The binder covers a surface of the TonB C-terminal domain-containing protein from Flavobacteriaceae where strands run alongside a helix, exposing aromatic and aliphatic side chains among charged ones. The starting design, a 72-residue helical minibinder, also lies against the target's hydrophobic N-terminal stretch.

Target sequence: MRKLIALLIIGFQFQFGFSQITEIENLIVQDTIVAPIPVIVDASYKGGINNFYNYVSNNFNYNNLKKSDVTEEFKNRDIMTIYVQFSINEEGKPVDFKPMNLTEENTFYTETVRVISSSKWKPATKDGVVFNQEFRIPIQAYIRDFIE

Starting design: MTKEEYDALLDKQKALVERLAAEDPEYAQLRVNFKAFYAAQKMARDKQSVEDLLEDMKMFFEIQGVEELLNQ

A model of the two together, with the target as the first chain:
């Protein structure tokens, strides 16, 4: 039940142009008054997550990749998606990398780690206190031109 | 609905989202990861078919550990 409510709220944020007002009204009526809640500020790259993806796109070096590392799932697609887990530590440094859909030997993964490792972030805070925040996110490699 | 009524509903929705993020670490984690997923998909929108988008969304929710919600 809680996960379904979370997905509906995320779907509202994803589909902002759709009016999900009826579902949001039901959630709001259910629970609108609570004790003060902590202020969480997520770890951030300068200019936000969109600018992080611009940084990745600009620094991803296709000369470091092997064509044979394009997995079966992606070989007929224009974009290969690399899911990576990492944390932004309390100093704003990306650490603790894990592949989520590739092996550690895959050059798409190792290139992803190289690029993200060179980024600098503002660490996450909870009520002004820094903490280590985990991310589990996609990195997209445009493979059409690389393969051709 | 008036503009004031709409704005009040948005404020309530924002407070609910903040409360859920504070009370449920799984929701907080899913929320931050989904914002990144959305940004990535927005950049790639002209280079993906709808079928590819749906496959990537399924994979995203599998990676987050909530795949069963997509199959309902």
């Amino acid at each position: 039940m809680r996960k379904l409510i979370a997905l509906l709220i995320i779907g509202f944020q994803f589909q902002f142009g759709f009016s999900q007002i009826t579902e949001i009204e039901n959630l709001i009526v259910q629970d609108t008054i609570v004790a003060p809640i902590p202020v969480i500020v997520d770890a951030s790259y300068k200019g936000g997550i969109n600018n992080f993806y611009n940084y990745v796109s600009n620094n991803f070096n296709y000369n470091n990749l092997k064509k044979s590392d394009v997995t079966e799932e992606f070989k007929n697609r224009d974009i290969m998606t690399i899911y990576v887990q990492f944390s932004i530590n309390e100093e704003g440094k990306p650490v603790d990398f894990k592949p989520m859909n590739l092996t550690e030997e895959n050059t798409f993964y190792t290139e992803t780690v190289r690029v993200i490792s060179s980024s600098k972030w503002k660490p996450a805070t909870k009520d002004g206190v820094v903490f280590n925040q985990e991310f589990r996110i996609p990195i997209q490699a445009y493979i059409r031109d690389f393969i051709e | 609905m008036t503009k004031e009524e709409y704005d009040a509903l948005l404020d309530k929705q924002k407070a609910l989202v903040e409360r859920l993020a504070a009370e449920d670490p799984e929701y907080a984690q899913l929320r931050v990861n989904f914002k990144a997923f959305y940004a990535a998909q927005k950049m790639a929108r002209d280079k993906q078919s709808v079928e590819d988008l749906l496959e990537d969304m399924k994979m995203f929710f599998e990676i987050q550990g909530v795949e069963e919600l997509l199959n309902q």

All structures and outcomes here are computer predictions, and none has been measured. Each trial makes its swaps in the baseline, the best design so far, and is judged against it.

Trial 1. What does F37V+L69F do? Binder F37, in helix 2, rests on target P138, and binder L69, in helix 4, lies against target K3 and L7.

Prediction: Binding stays about the same, and the baseline stands. V37 and F69 keep the partners of the residues they replace, which suggests that both sites accept a hydrophobic side chain of another size.

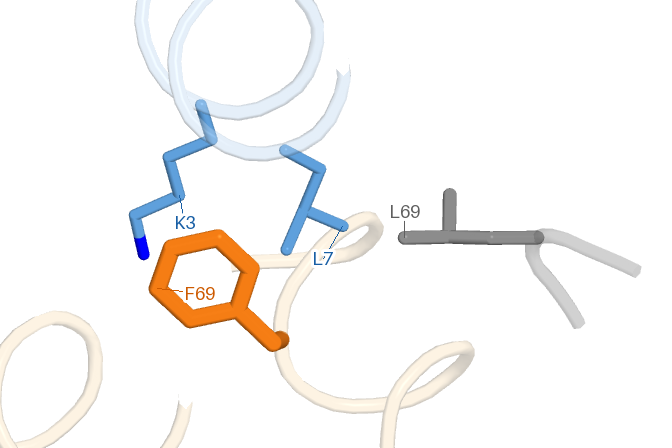
L69F beside target K3 and L7, with the old side chain in gray, the new one in orange and target residues in blue. Each close-up shows one of several predicted models, with close polar atoms joined by dashes; the text follows the consensus of the predictions, so the two can differ.

Trial 2. How does Y27F fare? It removes the hydroxyl from a helix 2 tyrosine that touches target A6.

Prediction: Affinity is essentially unchanged, so the swap is not kept. The binder shifts, and F27 meets target I10 as well as A6. The hydroxyl appears dispensable beside these nonpolar residues.

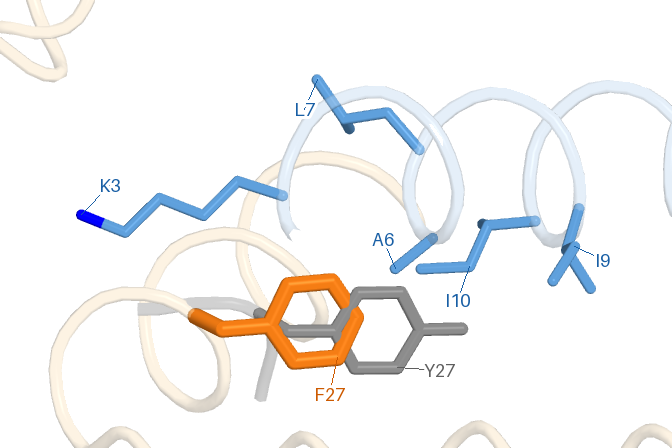
Y27F with target K3, A6, L7, I9 and I10.

Trial 3. What follows from G65D? Binder G65 sits in the loop after helix 3 and has no stable contact with the target.

Prediction: Binding is much weaker. D65 finds no partner either, but the binder moves and its F37 leaves target P138. Glycine can adopt backbone angles that are difficult for other residues, so this turn may depend on it.

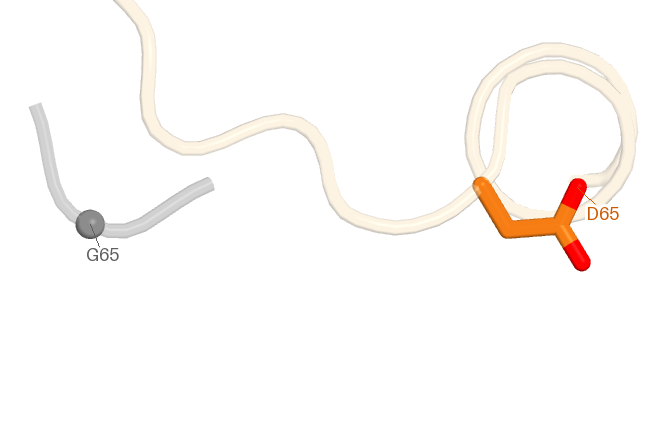
G65D, with no target residue near enough to draw.

Trial 4. What happens with L16Q+A40D? Binder L16, in helix 1, only grazes target D31, while binder A40, in helix 2, sits against target Y53.

Prediction: Affinity decreases sharply. The binder can no longer be placed reliably, so there are no new contacts to read. A carboxylate crowded against the tyrosine ring is a plausible cause, although this trial cannot separate the two swaps.

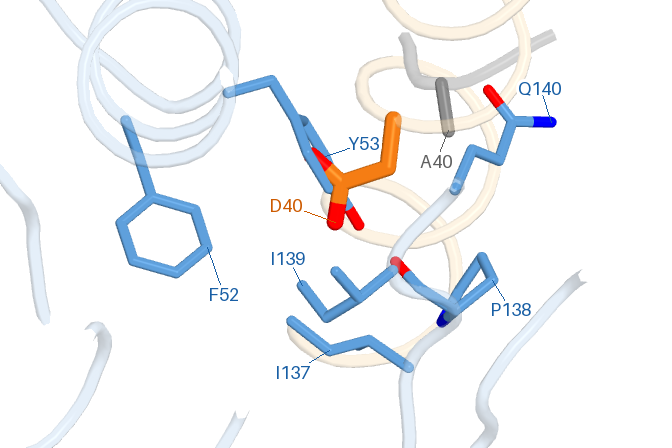
A40D laid onto the earlier pose, near target F52, Y53, P138 and Q140.

Trial 5. Where does N33D+I63N lead? Binder N33, in helix 2, touches target R136 and I137, and binder I63, in helix 3, touches target Y83, M100 and R136. Each also makes a hydrogen bond with R136.

Prediction: Binding is weaker. D33 keeps its bond to the R136 backbone but loses I137, and it forms no salt bridge with the arginine. N63 stays on Y83 and M100 but loses R136. A more polar pair probably suits this partly hydrophobic patch less well, though either swap could be responsible.

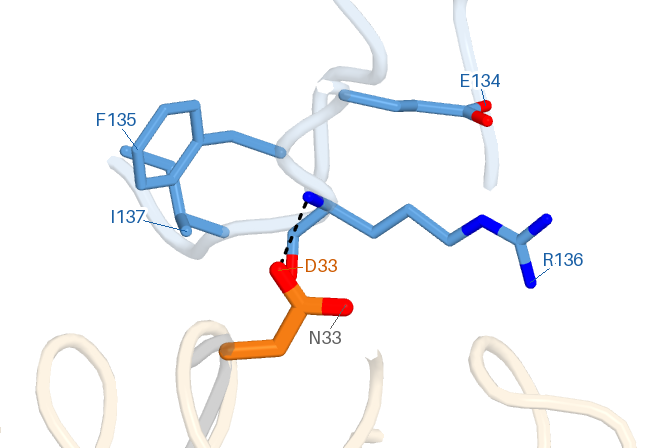
N33D along target E134, F135, R136 and I137.

Trial 6. What is the effect of K12R+E55A? Binder K12, in helix 1, contacts target T32, and binder E55, in helix 3, brushes target R77.

Prediction: Affinity increases, and this design becomes the baseline. In a shifted pose, R12 lies against target F18 and I21, hydrogen-bonds to the F18 backbone and to T22, and forms a salt bridge with E25. A55 still only skims R77. Arginine's guanidinium group can serve several partners at once, and alanine favors a helix, so either swap may contribute.

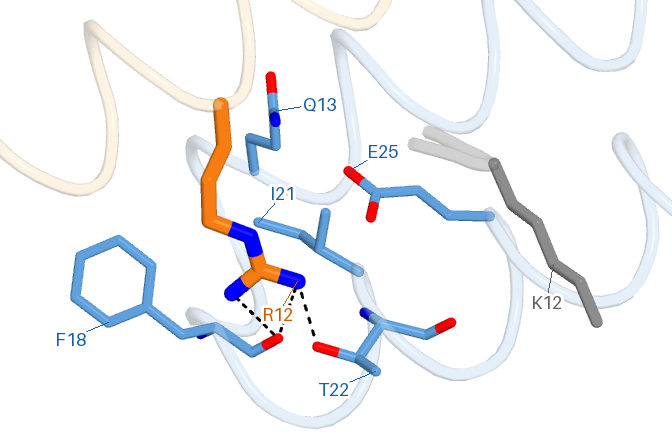
K12R with target F18, I21, T22 and E25.

Trial 7. What does M59Q change? In helix 3, binder M59 reaches target F74, Y83 and N101.

Prediction: The variant binds more weakly. The binder shifts, and Q59 retains only Y83. Glutamine is about as long as methionine, but its polar amide is probably a poorer match for two aromatic rings.

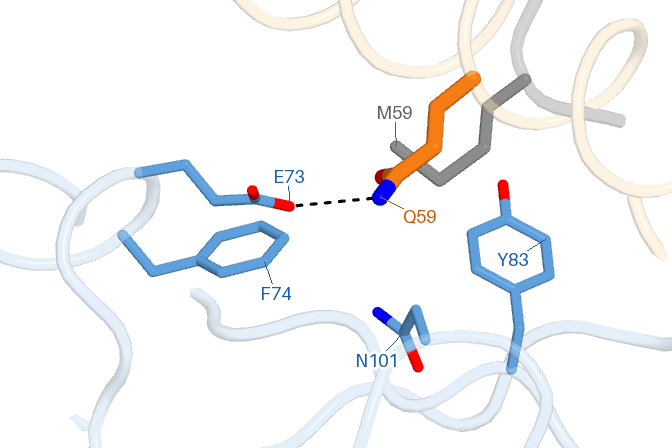
M59Q among target E73, F74, Y83 and N101.

Trial 8. How does the complex respond to L70E? In the baseline, binder L70 of helix 4 leans on target F14 and makes a backbone hydrogen bond with target Q15.

Prediction: Affinity decreases. The pose changes, and E70 holds no lasting contact with the target. Losing the leucine's fit against the phenylalanine is a likely reason.

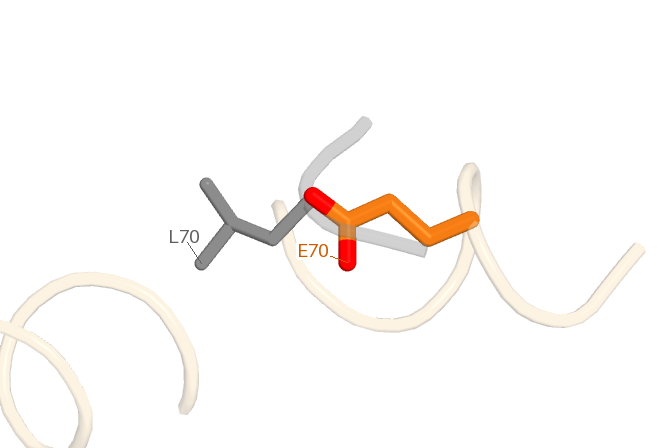
L70E, with no target residue within drawing range.

Trial 9. What comes of A40E? Binder A40 lies against target Y53 and, in this baseline, also makes a backbone hydrogen bond with target Q140.

Prediction: Binding is far weaker, and no dependable pose emerges. This time position 40 changes alone. Taken with trial 4, the result suggests that helix 2 comes too close to the target here to accommodate a larger, acidic side chain. Size and charge may both matter.

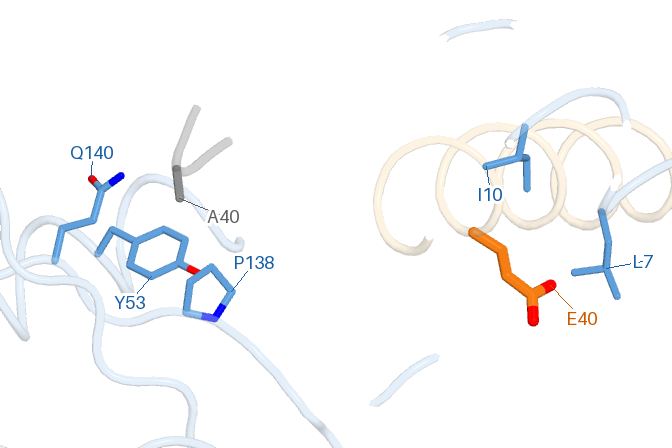
A40E laid onto the earlier pose, near target Y53, P138 and Q140.

Trial 10. What does M43Q+V66A bring? Binder M43, in helix 2, covers target Y53, and binder V66, in the loop after helix 3, touches target L7.

Prediction: Affinity drops. As the binder shifts, Q43 gives up Y53 for hydrogen bonds to target N54 and the backbone of N50, and A66 loses L7. The new polar bonds seem not to repay the loss of two hydrophobic contacts, whose separate costs are unknown.

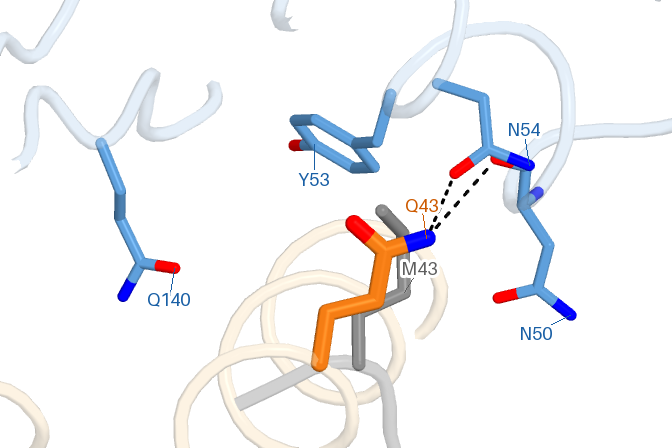
M43Q with target N50, Y53, N54 and Q140.

Trial 11. Does E68K alter binding? It reverses the charge of a helix 4 residue that has no regular partner on the target.

Prediction: Binding weakens. K68 gains no partner, and in the shifted pose binder E26 and Y27 both leave target K3. The contacts at position 68 itself offer no explanation.

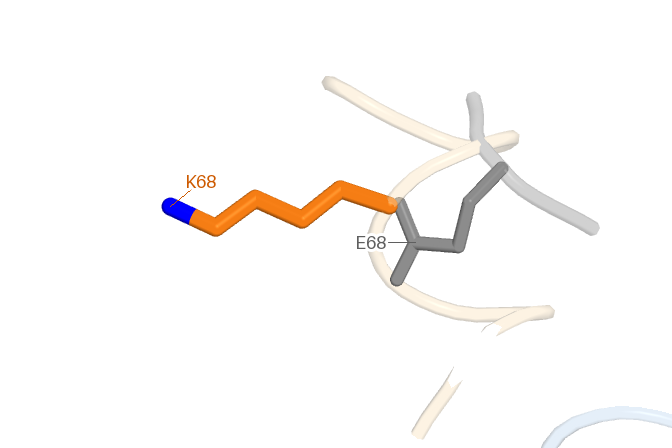
E68K, with no target residue close by.

Trial 12. What results from M43Y+M57F? Both methionines rest on aromatic rings of the target, M43 on Y53 and M57, in helix 3, on F14.

Prediction: Affinity is lower. The binder moves, Y43 hydrogen-bonds to target N54 in place of covering Y53, and F57 has no settled contact. Rigid rings may fit less easily than flexible methionines. Both trials at position 43 lose Y53, but each includes a second swap that could account for the decline.

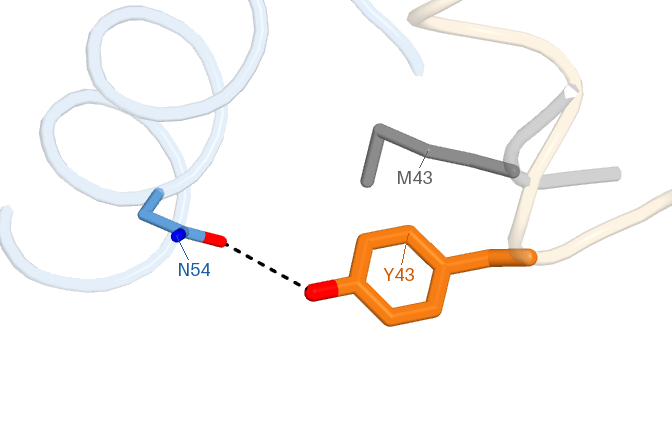
M43Y beside target N54.

Trial 13. How does Q64R turn out? Binder Q64, at the end of helix 3, hydrogen-bonds to the backbone of target R136.

Prediction: Binding holds roughly level, and the baseline remains. R64 loses the hydrogen bond but lies against R136. Arginines can pack together despite their like charges, which may compensate.

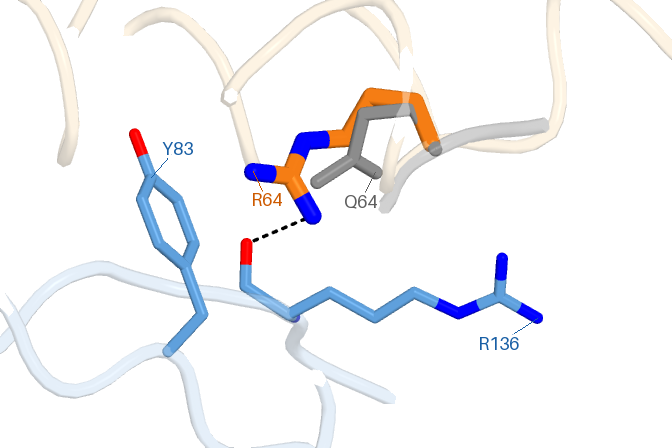
Q64R with target Y83 and R136.

Trial 14. What difference does L70I make? It puts an isomer in place of the binder leucine that contacts target F14 and Q15.

Prediction: Binding is weaker. With the binder repositioned, I70 loses both partners and only brushes target L7. Since glutamate and isoleucine each lower predicted affinity here, leucine's particular shape seems to count, and hydrophobicity alone is not enough.

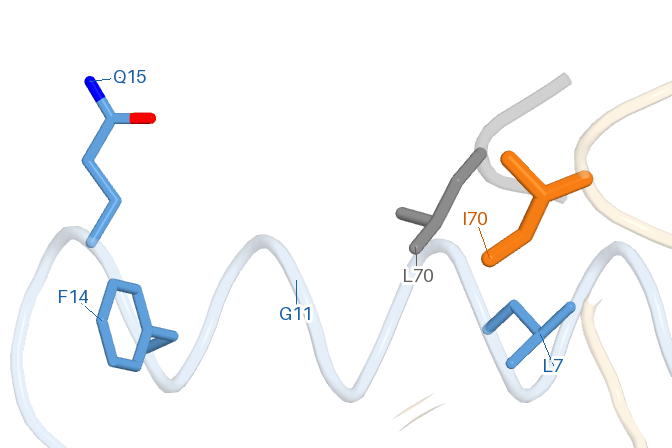
L70I near target L7, G11, F14 and Q15.

Trial 15. What does Q13K+Q64N do? Binder Q13, in helix 1, touches and hydrogen-bonds to the target's own Q13, while binder Q64 bonds to the backbone of target R136.

Prediction: Affinity decreases. The pose shifts and both hydrogen bonds disappear, leaving K13 in faint contact with target I28 and N64 with R136. Asparagine may be too short either to keep the bond or to pack as arginine does, but the swap at 13 could matter just as much.

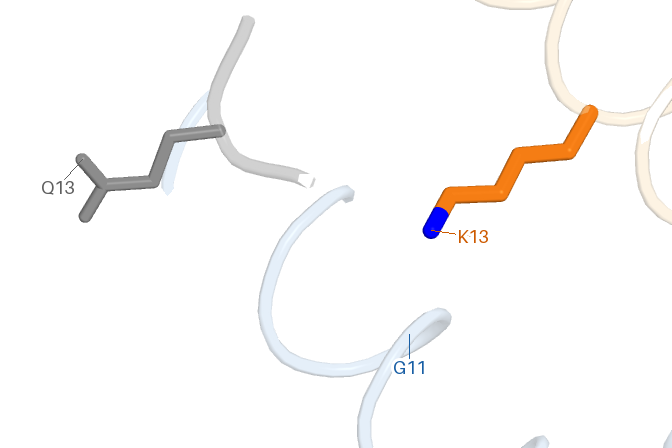
Q13K near target G11.

Trial 16. What happens with E62K? This charge reversal falls on a helix 3 residue with no persistent target contact.

Prediction: Binding is stronger, and the swap joins the baseline. K62 has no direct partner either. The binder shifts so that its N33 picks up target F135, while its R12, L16 and L20 lose contacts with the N-terminal stretch. A longer-range electrostatic effect is possible, but the contacts do not establish a cause. The same reversal at position 68 lowers predicted affinity, so positive charge is no general remedy.

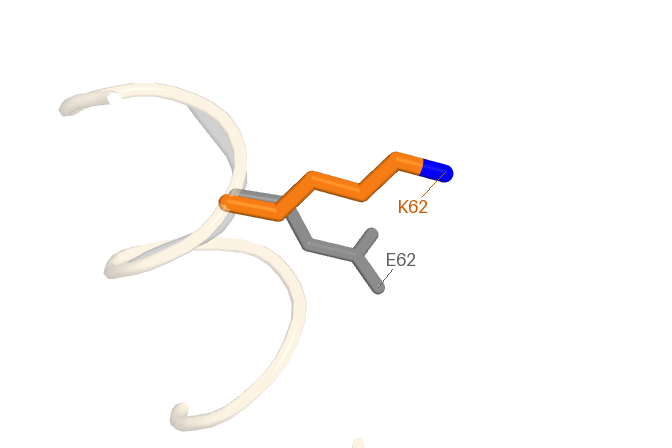
E62K, with no target residue near enough to show.

Trial 17. How does Q13Y fare? In the current baseline's pose, binder Q13 no longer has a stable partner on the target.

Prediction: Affinity increases, and the swap is kept. Y13 makes no stable contact either, and binder N33 loses its contact with target F135. The interface does not explain this gain.

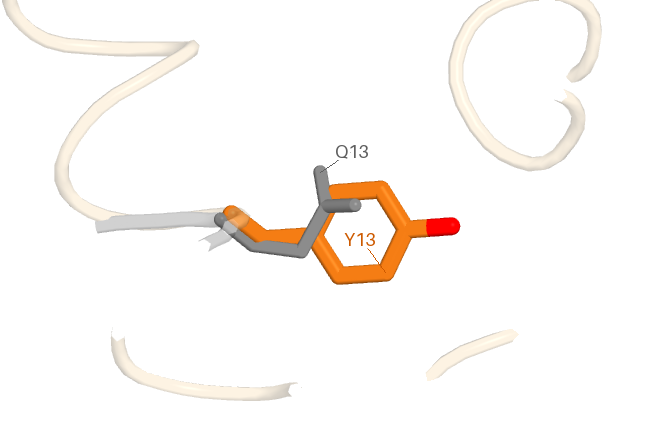
Q13Y, with no target residue in range.

The best design overall carries K12R+Q13Y+E55A+E62K, and its predicted binding is far stronger than that of the starting design.

Final design: MTKEEYDALLDRYKALVERLAAEDPEYAQLRVNFKAFYAAQKMARDKQSVEDLLADMKMFFKIQGVEELLNQ

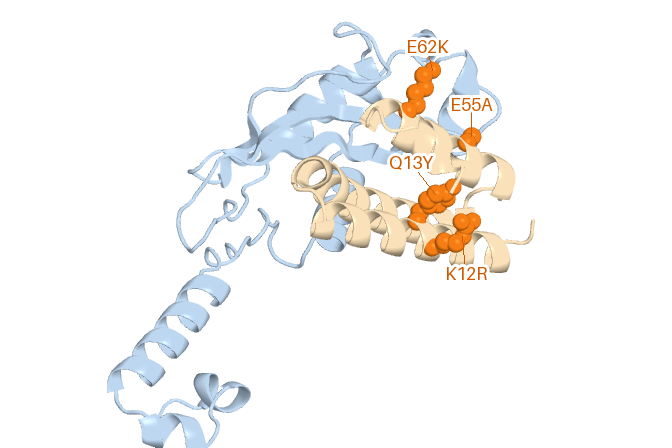
The whole final complex, with the target in pale blue, the binder in pale orange and the side chains that differ from the start as orange spheres.

The final interface is modelled with confidence, and helices 2 and 3 carry it. None of the four retained swaps is among its firm contacts, so they may act indirectly. The target's N-terminal stretch, whose partners change often between trials, is also absent from those contacts.

Along helix 2, the predictions favor a close, mostly nonpolar face over target Y53, made of binder A36, A39, A40 and M43. The evidence is clearest for keeping alanine at 40. Binder N33 hydrogen-bonds to the target's R136 backbone, V32 rests on target D42 and F135, and position 37 appears to accept either phenylalanine or valine against target P138.

Along helix 3, they favor hydrophobic side chains around target Y83, supplied by binder M59, F60 and I63, with methionine preferred to glutamine at 59. Position 64 takes glutamine or arginine beside target R136. Salt bridges flank these patches, joining binder D52 and D56 to target R77 and binder R31 to target D42, although no trial tests them.

The predictions also favor keeping binder G65, E68 and L70, even though they lie outside the final firm contacts. Above all, they argue against an acidic side chain at 40 or an aspartate in the turn at 65, and more broadly against trading hydrophobic cover of the target's aromatic rings for polar groups.